# Side-chain changes in a minibinder against a bacterial response regulator receiver domain

The starting design was a helical minibinder of 77 residues, modelled with its first two helices against the receiver domain of a bacterial response regulator.

Target sequence: MRKVAGLERILLIDDDEMANFIHQRAIKKLELDVQVDVAHDGVVALDILKSNRSPNLIFLDIRMPRMDGWEFLEEYRKLNSNEKERIIILMLTTSLNPDDQERSQKFEEISLYINKPLSPEKLETIIEQFFKNAV

Starting design: MTVEKLVEKIMRLGNKIFRLLREKGLKDPQLRQYKKQAEVYMNVVLDALEKGSGIKAEYYEEELEKIEEILEKVEAQ

Predicted structure:
């Protein structure tokens, strides 16, 4: 199992079970020594963030029931936590929409706005960009 | 059928199985087995894509069509 500095927990915020399967597969293929939690909507995700299981990397889907990705980000902004400085948020979509892309640029909390699903190679590149280079 | 469309079809099928298990209250062992089979097919297809290996798309298309026909019957009940 491979340790990456600053990466101990990944949270998948997505109601798409097959997308969650593919992303867990990519994490496993990279042999990462991480804990993986799954939230099927923003409400569950916020509960996890308030718990002792706060993540370092979030895969955030836009379209979800109860609380969508945008609503989650608005609530995330309200959290008063030092832990937020160590959280990388990837906003994931099945289709790059110019309106959503422009909207995402207004959230400094979003590190990348990208297509899902993430391959093992793409996930490795992201980890190198945000975790290994931050040493 | 392209590999990209095959992946897309497996995703739709797997998510349909999950929906049927949740919404209809079905605890059918066969539906659970079909979900697992969709995951296995996704693994095989993605592994082949990542390695640059050829894939027999016709085989997977036929297998997915069989499962889809069964799911349509379950949904109609």
């Amino acid at each position: 199992m491979r340790k990456v500095a600053g990466l101990e927990r990944i949270l998948l915020i997505d109601d798409d079970e097959m997308a969650n399967f593919i992303h867990q597969r990519a994490i496993k293929k990279l042999e990462l020594d991480v804990q993986v939690d799954v939230a099927h909507d923003g409400v569950v995700a916020l509960d996890i963030l308030k718990s002792n299981r706060s993540p370092n990397l979030i895969f955030l889907d836009i379209r979800m029931p109860r609380m969508d990705g945008w609503e989650f980000l608005e609530e995330y902004r309200k959290l008063n936590s030092n832990e937020k400085e160590r959280i990388i948020i990837l906003m994931l979509t099945t289709s790059l929409n110019p309106d959503d892309q422009e909207r995402s640029q207004k959230f400094e909390e979003i590190s990348l706005y990208i297509n899902k699903p993430l391959s093992p190679e793409k996930l490795e590149t992201i980890i190198e960009q945000f975790f290994k280079n931050a040493v | 059928m392209t590999v990209e469309k095959l992946v897309e079809k497996i995703m739709r099928l797997g998510n349909k199985i999950f929906r049927l298990l949740r919404e209809k209250g079905l605890k059918d062992p066969q539906l659970r087995q079909y979900k697992k089979q969709a995951e296995v097919y996704m693994n095989v297809v993605l592994d082949a894509l990542e390695k640059g290996s050829g894939i027999k798309a016709e085989y997977y298309e036929e297998e997915l069509e069989k499962i889809e026909e069964i799911l349509e019957k379950v949904e109609a009940q």

On binder helix 1, Met11 lay against target Met18, Ala19 and Ile22, Asn15 hydrogen-bonded to target Asp16 and the adjoining backbone, and Phe18 rested on target Glu17. On helix 2, Glu39, Met42 and Leu46 together covered target Met18, Phe21, Ile22 and Arg25. Binder Asn43 hydrogen-bonded to that arginine, while Asp47 and Glu50 formed salt bridges with it and with target Lys29.

All structures, and every gain, loss or tie in binding, were computed rather than measured. Each variant was built on and compared with the template, the best design up to that point. All changes were in the binder.

## Met42Arg, Leu46Phe and Glu50Ala

Together, Met42Arg, Leu46Phe and Glu50Ala were predicted to impair binding severely. No reliable pose emerged. The changes put a charge beside target Met18, Phe21 and Ile22, added bulk near Ile22 and removed a partner of Arg25 and Lys29, so no single cause could be identified.

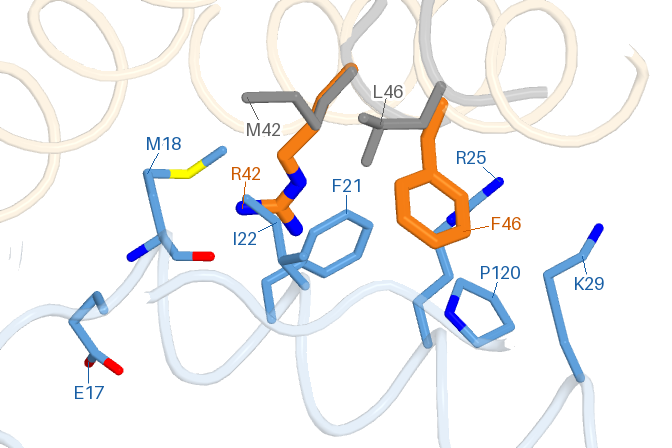
Met42Arg and Leu46Phe laid onto the template's pose near target Met18, Phe21, Ile22 and Arg25, with old side chains gray, new ones orange and target residues blue. Each close-up shows one of several predicted models, with close polar atoms joined by dashes; some don't hold up in repeat predictions, and the text doesn't count them.

## Met11Tyr and Glu50Trp

The pair Met11Tyr and Glu50Trp was predicted to improve binding. Tyr11 kept target Met18 and Ile22 and exchanged Ala19 for Asp16. Trp50 gave up the glutamate's salt bridges but spread across target Ile22, Arg25, Ala26, Lys29, Ser119 and Pro120, plausibly burying more surface. Binder Arg22 also gained a salt bridge to target Glu17. The two changes, whose shares were not separated, both entered the template.

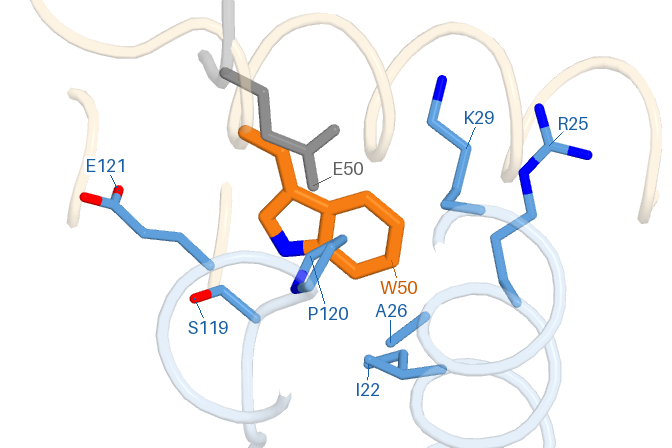
Glu50Trp among target Ile22, Arg25, Ala26, Lys29, Ser119 and Pro120.

## Glu39Ala, Leu46Tyr and Asp47Glu

Combining Glu39Ala, Leu46Tyr and Asp47Glu was predicted to impair binding greatly, leaving the placement uncertain. Glu39 and Leu46 had both touched target Phe21. Shortening one and enlarging the other may have spoiled that fit, as may lengthening the acid facing target Arg25 and Lys29.

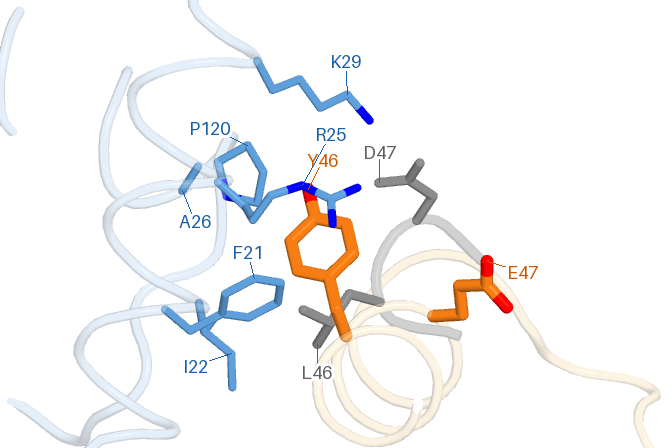
Leu46Tyr and Asp47Glu near target Phe21, Ile22, Arg25 and Lys29.

## Asn15Lys, Asp47Gln and Trp50Asp

With Asn15Lys, Asp47Gln and Trp50Asp, binding was predicted to be much impaired. The binder had no dependable pose. Aspartate could hardly have covered the tryptophan's broad patch, but the polar links to target Asp16, Arg25 and Lys29 were altered too.

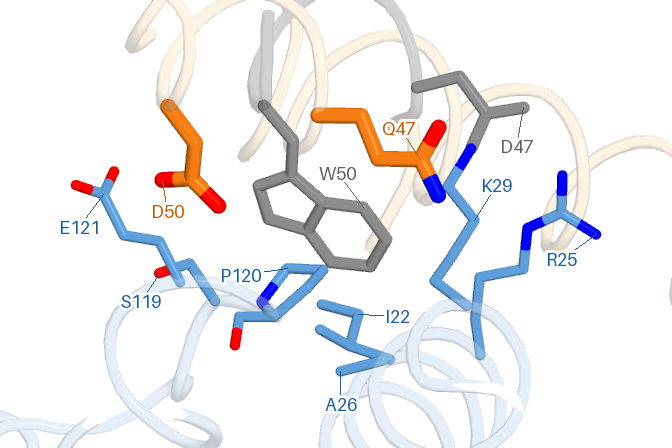
Trp50Asp and Asp47Gln laid onto the template's pose near target Arg25, Ala26, Lys29 and Pro120.

## Phe18Leu

Phe18Leu was predicted to impair binding. Leucine reached the same target residues, Glu17, Met18 and Phe21, though binder Trp50 lost touch with target Lys29. The contacts explained little; perhaps the ring covered this surface more fully.

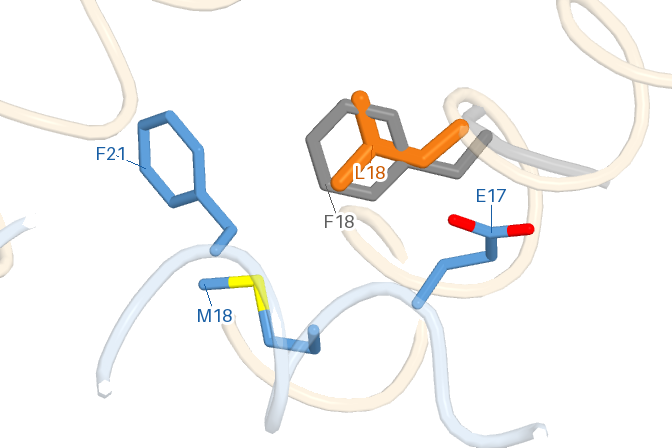
Phe18Leu beside target Glu17, Met18 and Phe21.

## Gly14Ser, Glu39Lys and Asp47Phe

A large impairment of binding was predicted for Gly14Ser, Glu39Lys and Asp47Phe together. No convincing complex was obtained. Serine added bulk where glycine had grazed target Met18, lysine reversed the charge beside Phe21, and phenylalanine could not form salt bridges with Arg25 and Lys29. Any of these might have contributed.

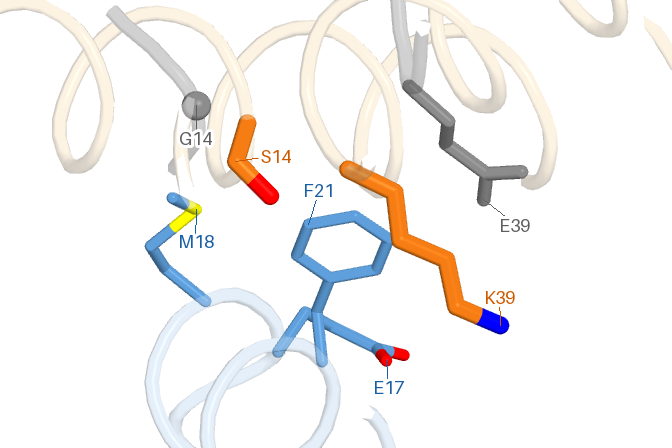
Glu39Lys and Gly14Ser laid onto the template's pose near target Glu17, Met18 and Phe21.

## Tyr11Leu

Tyr11Leu was predicted to impair binding sharply, and the pose could no longer be trusted. Tyrosine had spanned target Asp16, Met18 and Ile22. A shorter, branched side chain probably could not, which suggested that hydrophobicity alone was insufficient here.

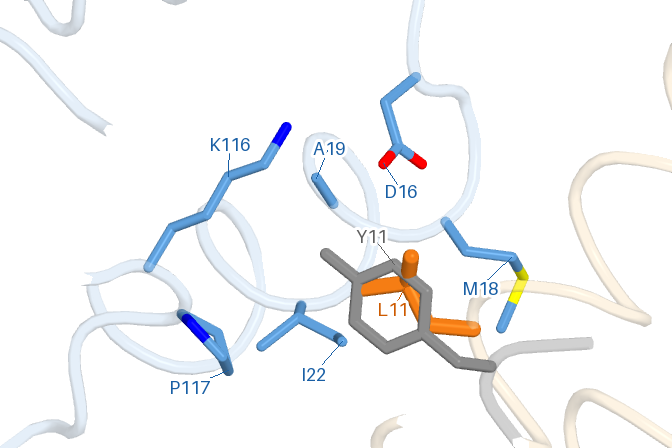
Tyr11Leu near target Asp16, Met18 and Ile22.

## Tyr11Gln

The model predicted that Tyr11Gln would impair binding. Glutamine hydrogen-bonded to target Asp16 and touched Met18 but missed Ile22, while binder Phe18 and Leu46 lost target Phe21. The polar bond apparently did not make up for the ring's packing.

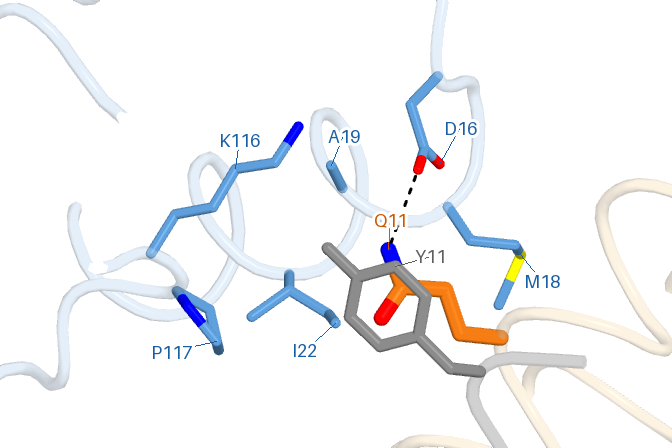
Tyr11Gln near target Asp16, Met18 and Ile22.

## Asp47Asn

Asp47Asn was predicted to leave binding about the same. The salt bridges to target Arg25 and Lys29 gave way to a glancing contact with Lys29, so the charge seemed dispensable in this template. Asp47 was retained.

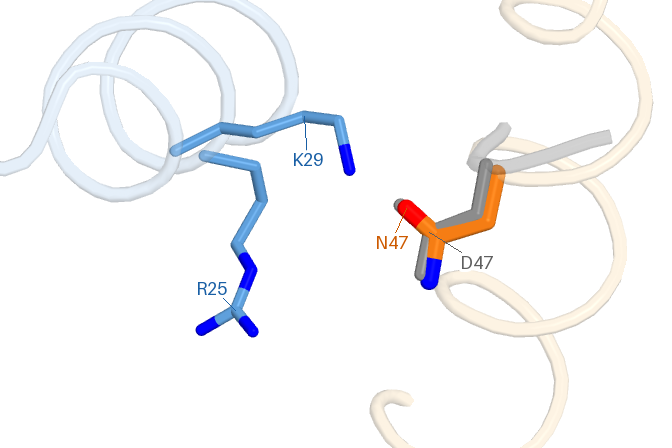
Asp47Asn facing target Arg25 and Lys29.

## Ile10Val and Arg22Tyr

Ile10Val with Arg22Tyr was predicted to impair binding. Valine, like isoleucine, only brushed target Met18. Tyr22 found no stable partner where arginine had paired with target Glu17, and binder Phe18 and Leu46 slipped off target Phe21. The lost salt bridge was a plausible cause, though not an isolated one.

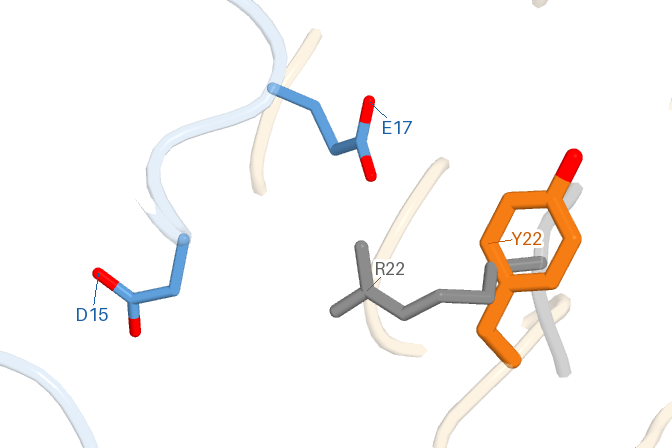
Arg22Tyr near target Asp15 and Glu17.

## Asn15Tyr

For Asn15Tyr, the prediction was strongly impaired binding, with no credible pose. Asparagine had hydrogen-bonded to target Asp16 and the Met18 backbone. A rigid ring may have been unable to fit there while satisfying those groups.

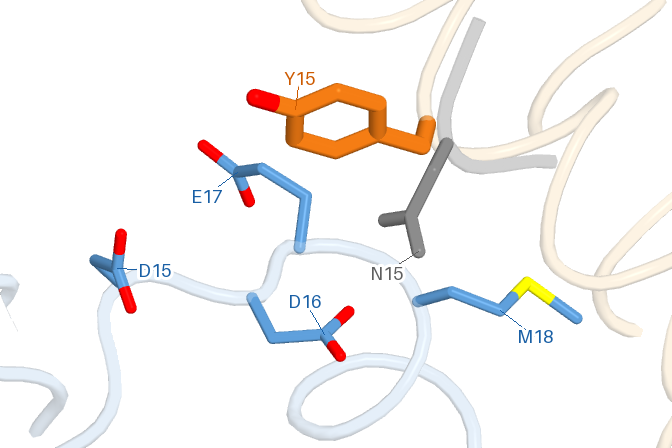
Asn15Tyr laid onto the template's pose near target Asp15, Asp16, Glu17 and Met18.

## Asn15Arg

Asn15Arg was predicted to improve binding. Arginine replaced the hydrogen bonds with a salt bridge to target Asp16 and lay against both Asp16 and Met18. A flexible chain with a positive tip seemed to suit this acidic edge, and Arg15 joined the template.

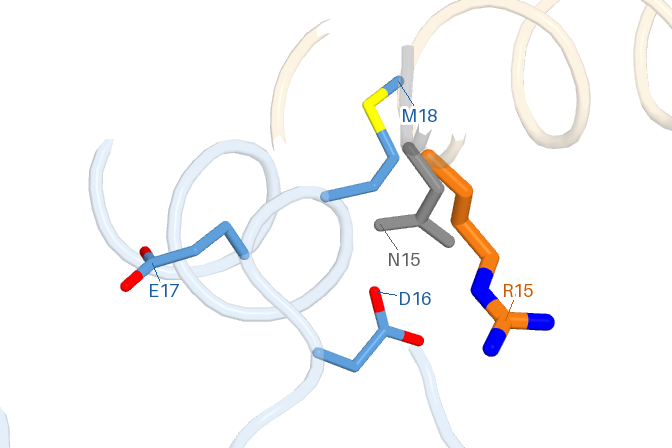
Asn15Arg beside target Asp16, Glu17 and Met18.

## Asn43Thr, Glu63Leu and Leu64Lys

Made together, Asn43Thr, Glu63Leu and Leu64Lys were predicted to improve binding. Threonine kept asparagine's contact with target Arg25 but not Phe21, and binder Leu46 gained Arg25. Positions 63 and 64, on helix 3, had no lasting target contact before or after. The contacts did not clearly explain the gain, and all three changes were carried forward.

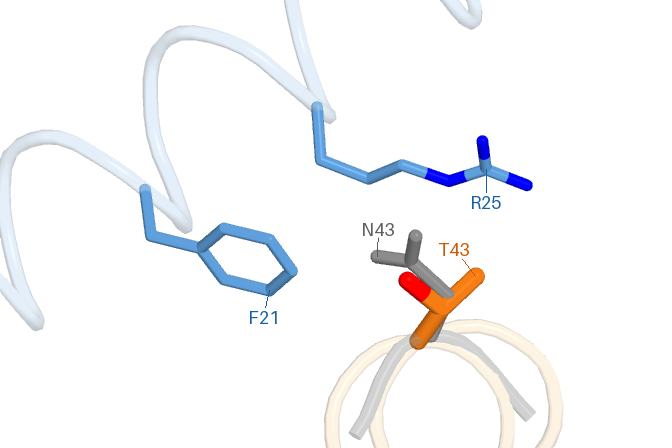
Asn43Thr near target Phe21 and Arg25.

## Tyr11Glu, Phe18Ile and Arg22Met

Tyr11Glu, Phe18Ile and Arg22Met were jointly predicted to impair binding heavily. The placement became unreliable. In this template, Tyr11 had hydrogen-bonded to target Asp16, which glutamate might repel. The variant also removed the ring over target Met18 and Phe21 and the arginine that by then rested on target His40.

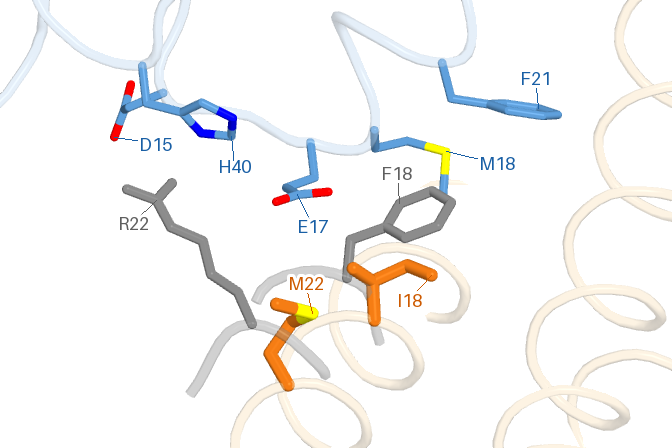
Phe18Ile and Arg22Met near target Glu17, Met18, Phe21 and His40.

## Glu39Asp, Met42Ala and Leu46Met

The set Glu39Asp, Met42Ala and Leu46Met was predicted to impair binding by a wide margin. Asp39 and Ala42 kept their predecessors' partners, while Met46 held target Ile22 and Arg25 but lost Phe21. Such modest differences did not account for the size of the loss, although shorter side chains may have packed more loosely around target Met18 and Phe21.

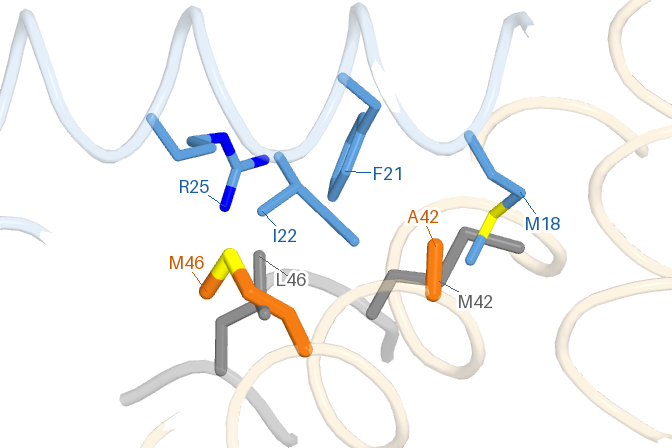
Leu46Met and Met42Ala against target Met18, Phe21, Ile22 and Arg25.

## Tyr11Leu, Arg15Lys and Asp47Glu

Impaired binding was predicted for Tyr11Leu, Arg15Lys and Asp47Glu in combination. Lys15 preserved the salt bridge to target Asp16, and Glu47 paired with target Lys29 instead of Arg25. Leu11 lost the hydrogen bond to Asp16 and only skimmed target Met18 and Ile22, making it a likely contributor given the earlier result for Tyr11Leu alone.

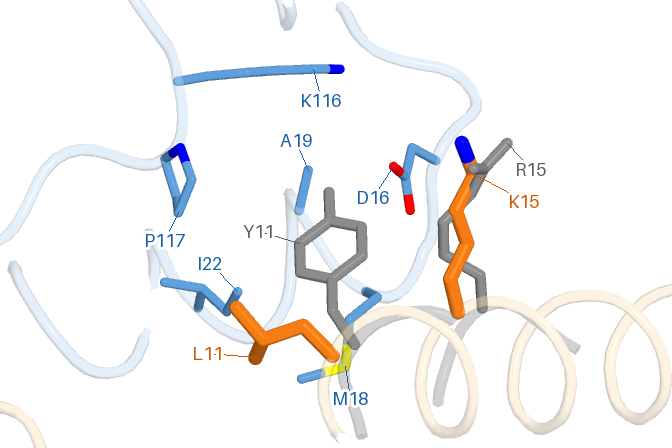
Tyr11Leu and Arg15Lys near target Asp16, Met18 and Ile22.

## Asp47Gln

On its own, Asp47Gln was predicted to impair binding. The salt bridge to target Arg25 disappeared with nothing steady in its place, and binder Trp50 lost target Ser119. Since asparagine had been tolerated earlier, glutamine's extra length or the different template may have mattered more than charge alone.

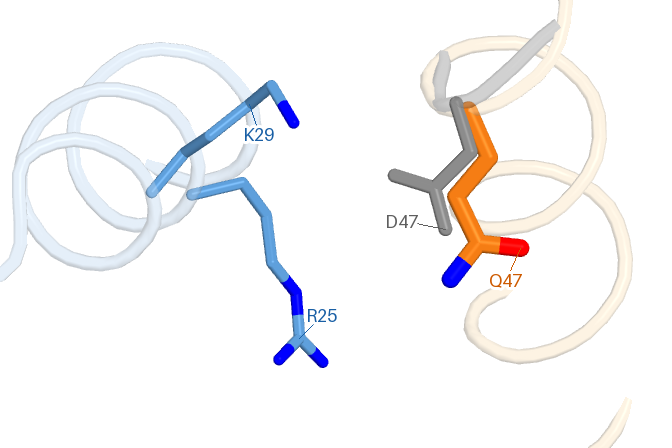
Asp47Gln facing target Arg25 and Lys29.

## Tyr11Glu, Gly14Ala and Leu46Thr

Tyr11Glu, Gly14Ala and Leu46Thr together were predicted to impair binding drastically, and no well-defined pose remained. They placed an acid near target Asp16, added a methyl beside Met18 and shrank the side chain covering Phe21, Ile22 and Arg25. Their effects could not be separated.

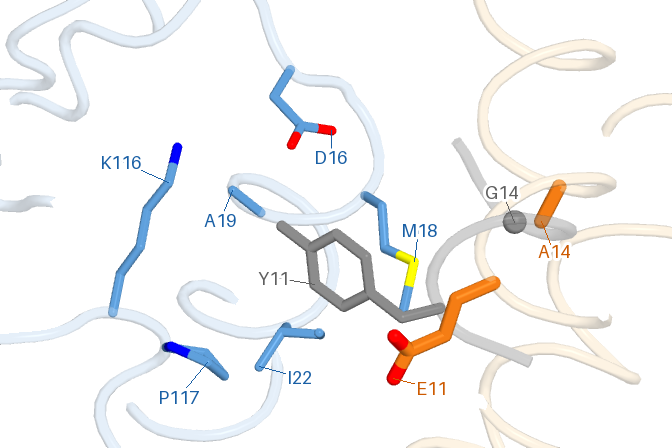
Tyr11Glu and Gly14Ala near target Asp16, Met18 and Ile22.

## The final design and what the target wants

The best design carried Met11Tyr, Asn15Arg, Asn43Thr, Glu50Trp, Glu63Leu and Leu64Lys. Its interface was modelled with confidence, and it was predicted to bind far better than the starting design.

Final design: MTVEKLVEKIYRLGRKIFRLLREKGLKDPQLRQYKKQAEVYMTVVLDALWKGSGIKAEYYEELKEKIEEILEKVEAQ

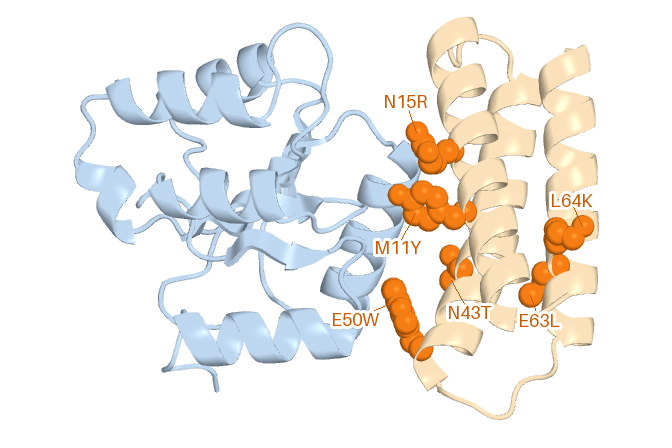
The whole final complex, with the target pale blue, the binder pale orange and side chains that differ from the start as orange spheres.

The predictions favored close coverage of target Met18, Phe21 and Ile22, with polar partners at the edges. On binder helix 1, single changes supported tyrosine at 11, reaching from target Asp16 to Ile22, arginine at 15, paired with Asp16, and phenylalanine at 18, over Met18 and Phe21.

On helix 2, the favored design had nonpolar Met42 and Leu46 in the middle, flanked by Glu39 on target Phe21 and Thr43 on target Arg25, with the broad ring of Trp50 extending toward target Pro120. These choices, like binder Gly14 and Arg22, were tested only in combinations and were less certain. Position 47 appeared to suit a short polar side chain, with aspartate pairing with target Arg25.

The predictions argued against leucine or glutamine at binder position 11, tyrosine at 15, leucine at 18 and glutamine at 47. Every combination that replaced Leu46 or put an acid at 11 also fared much worse.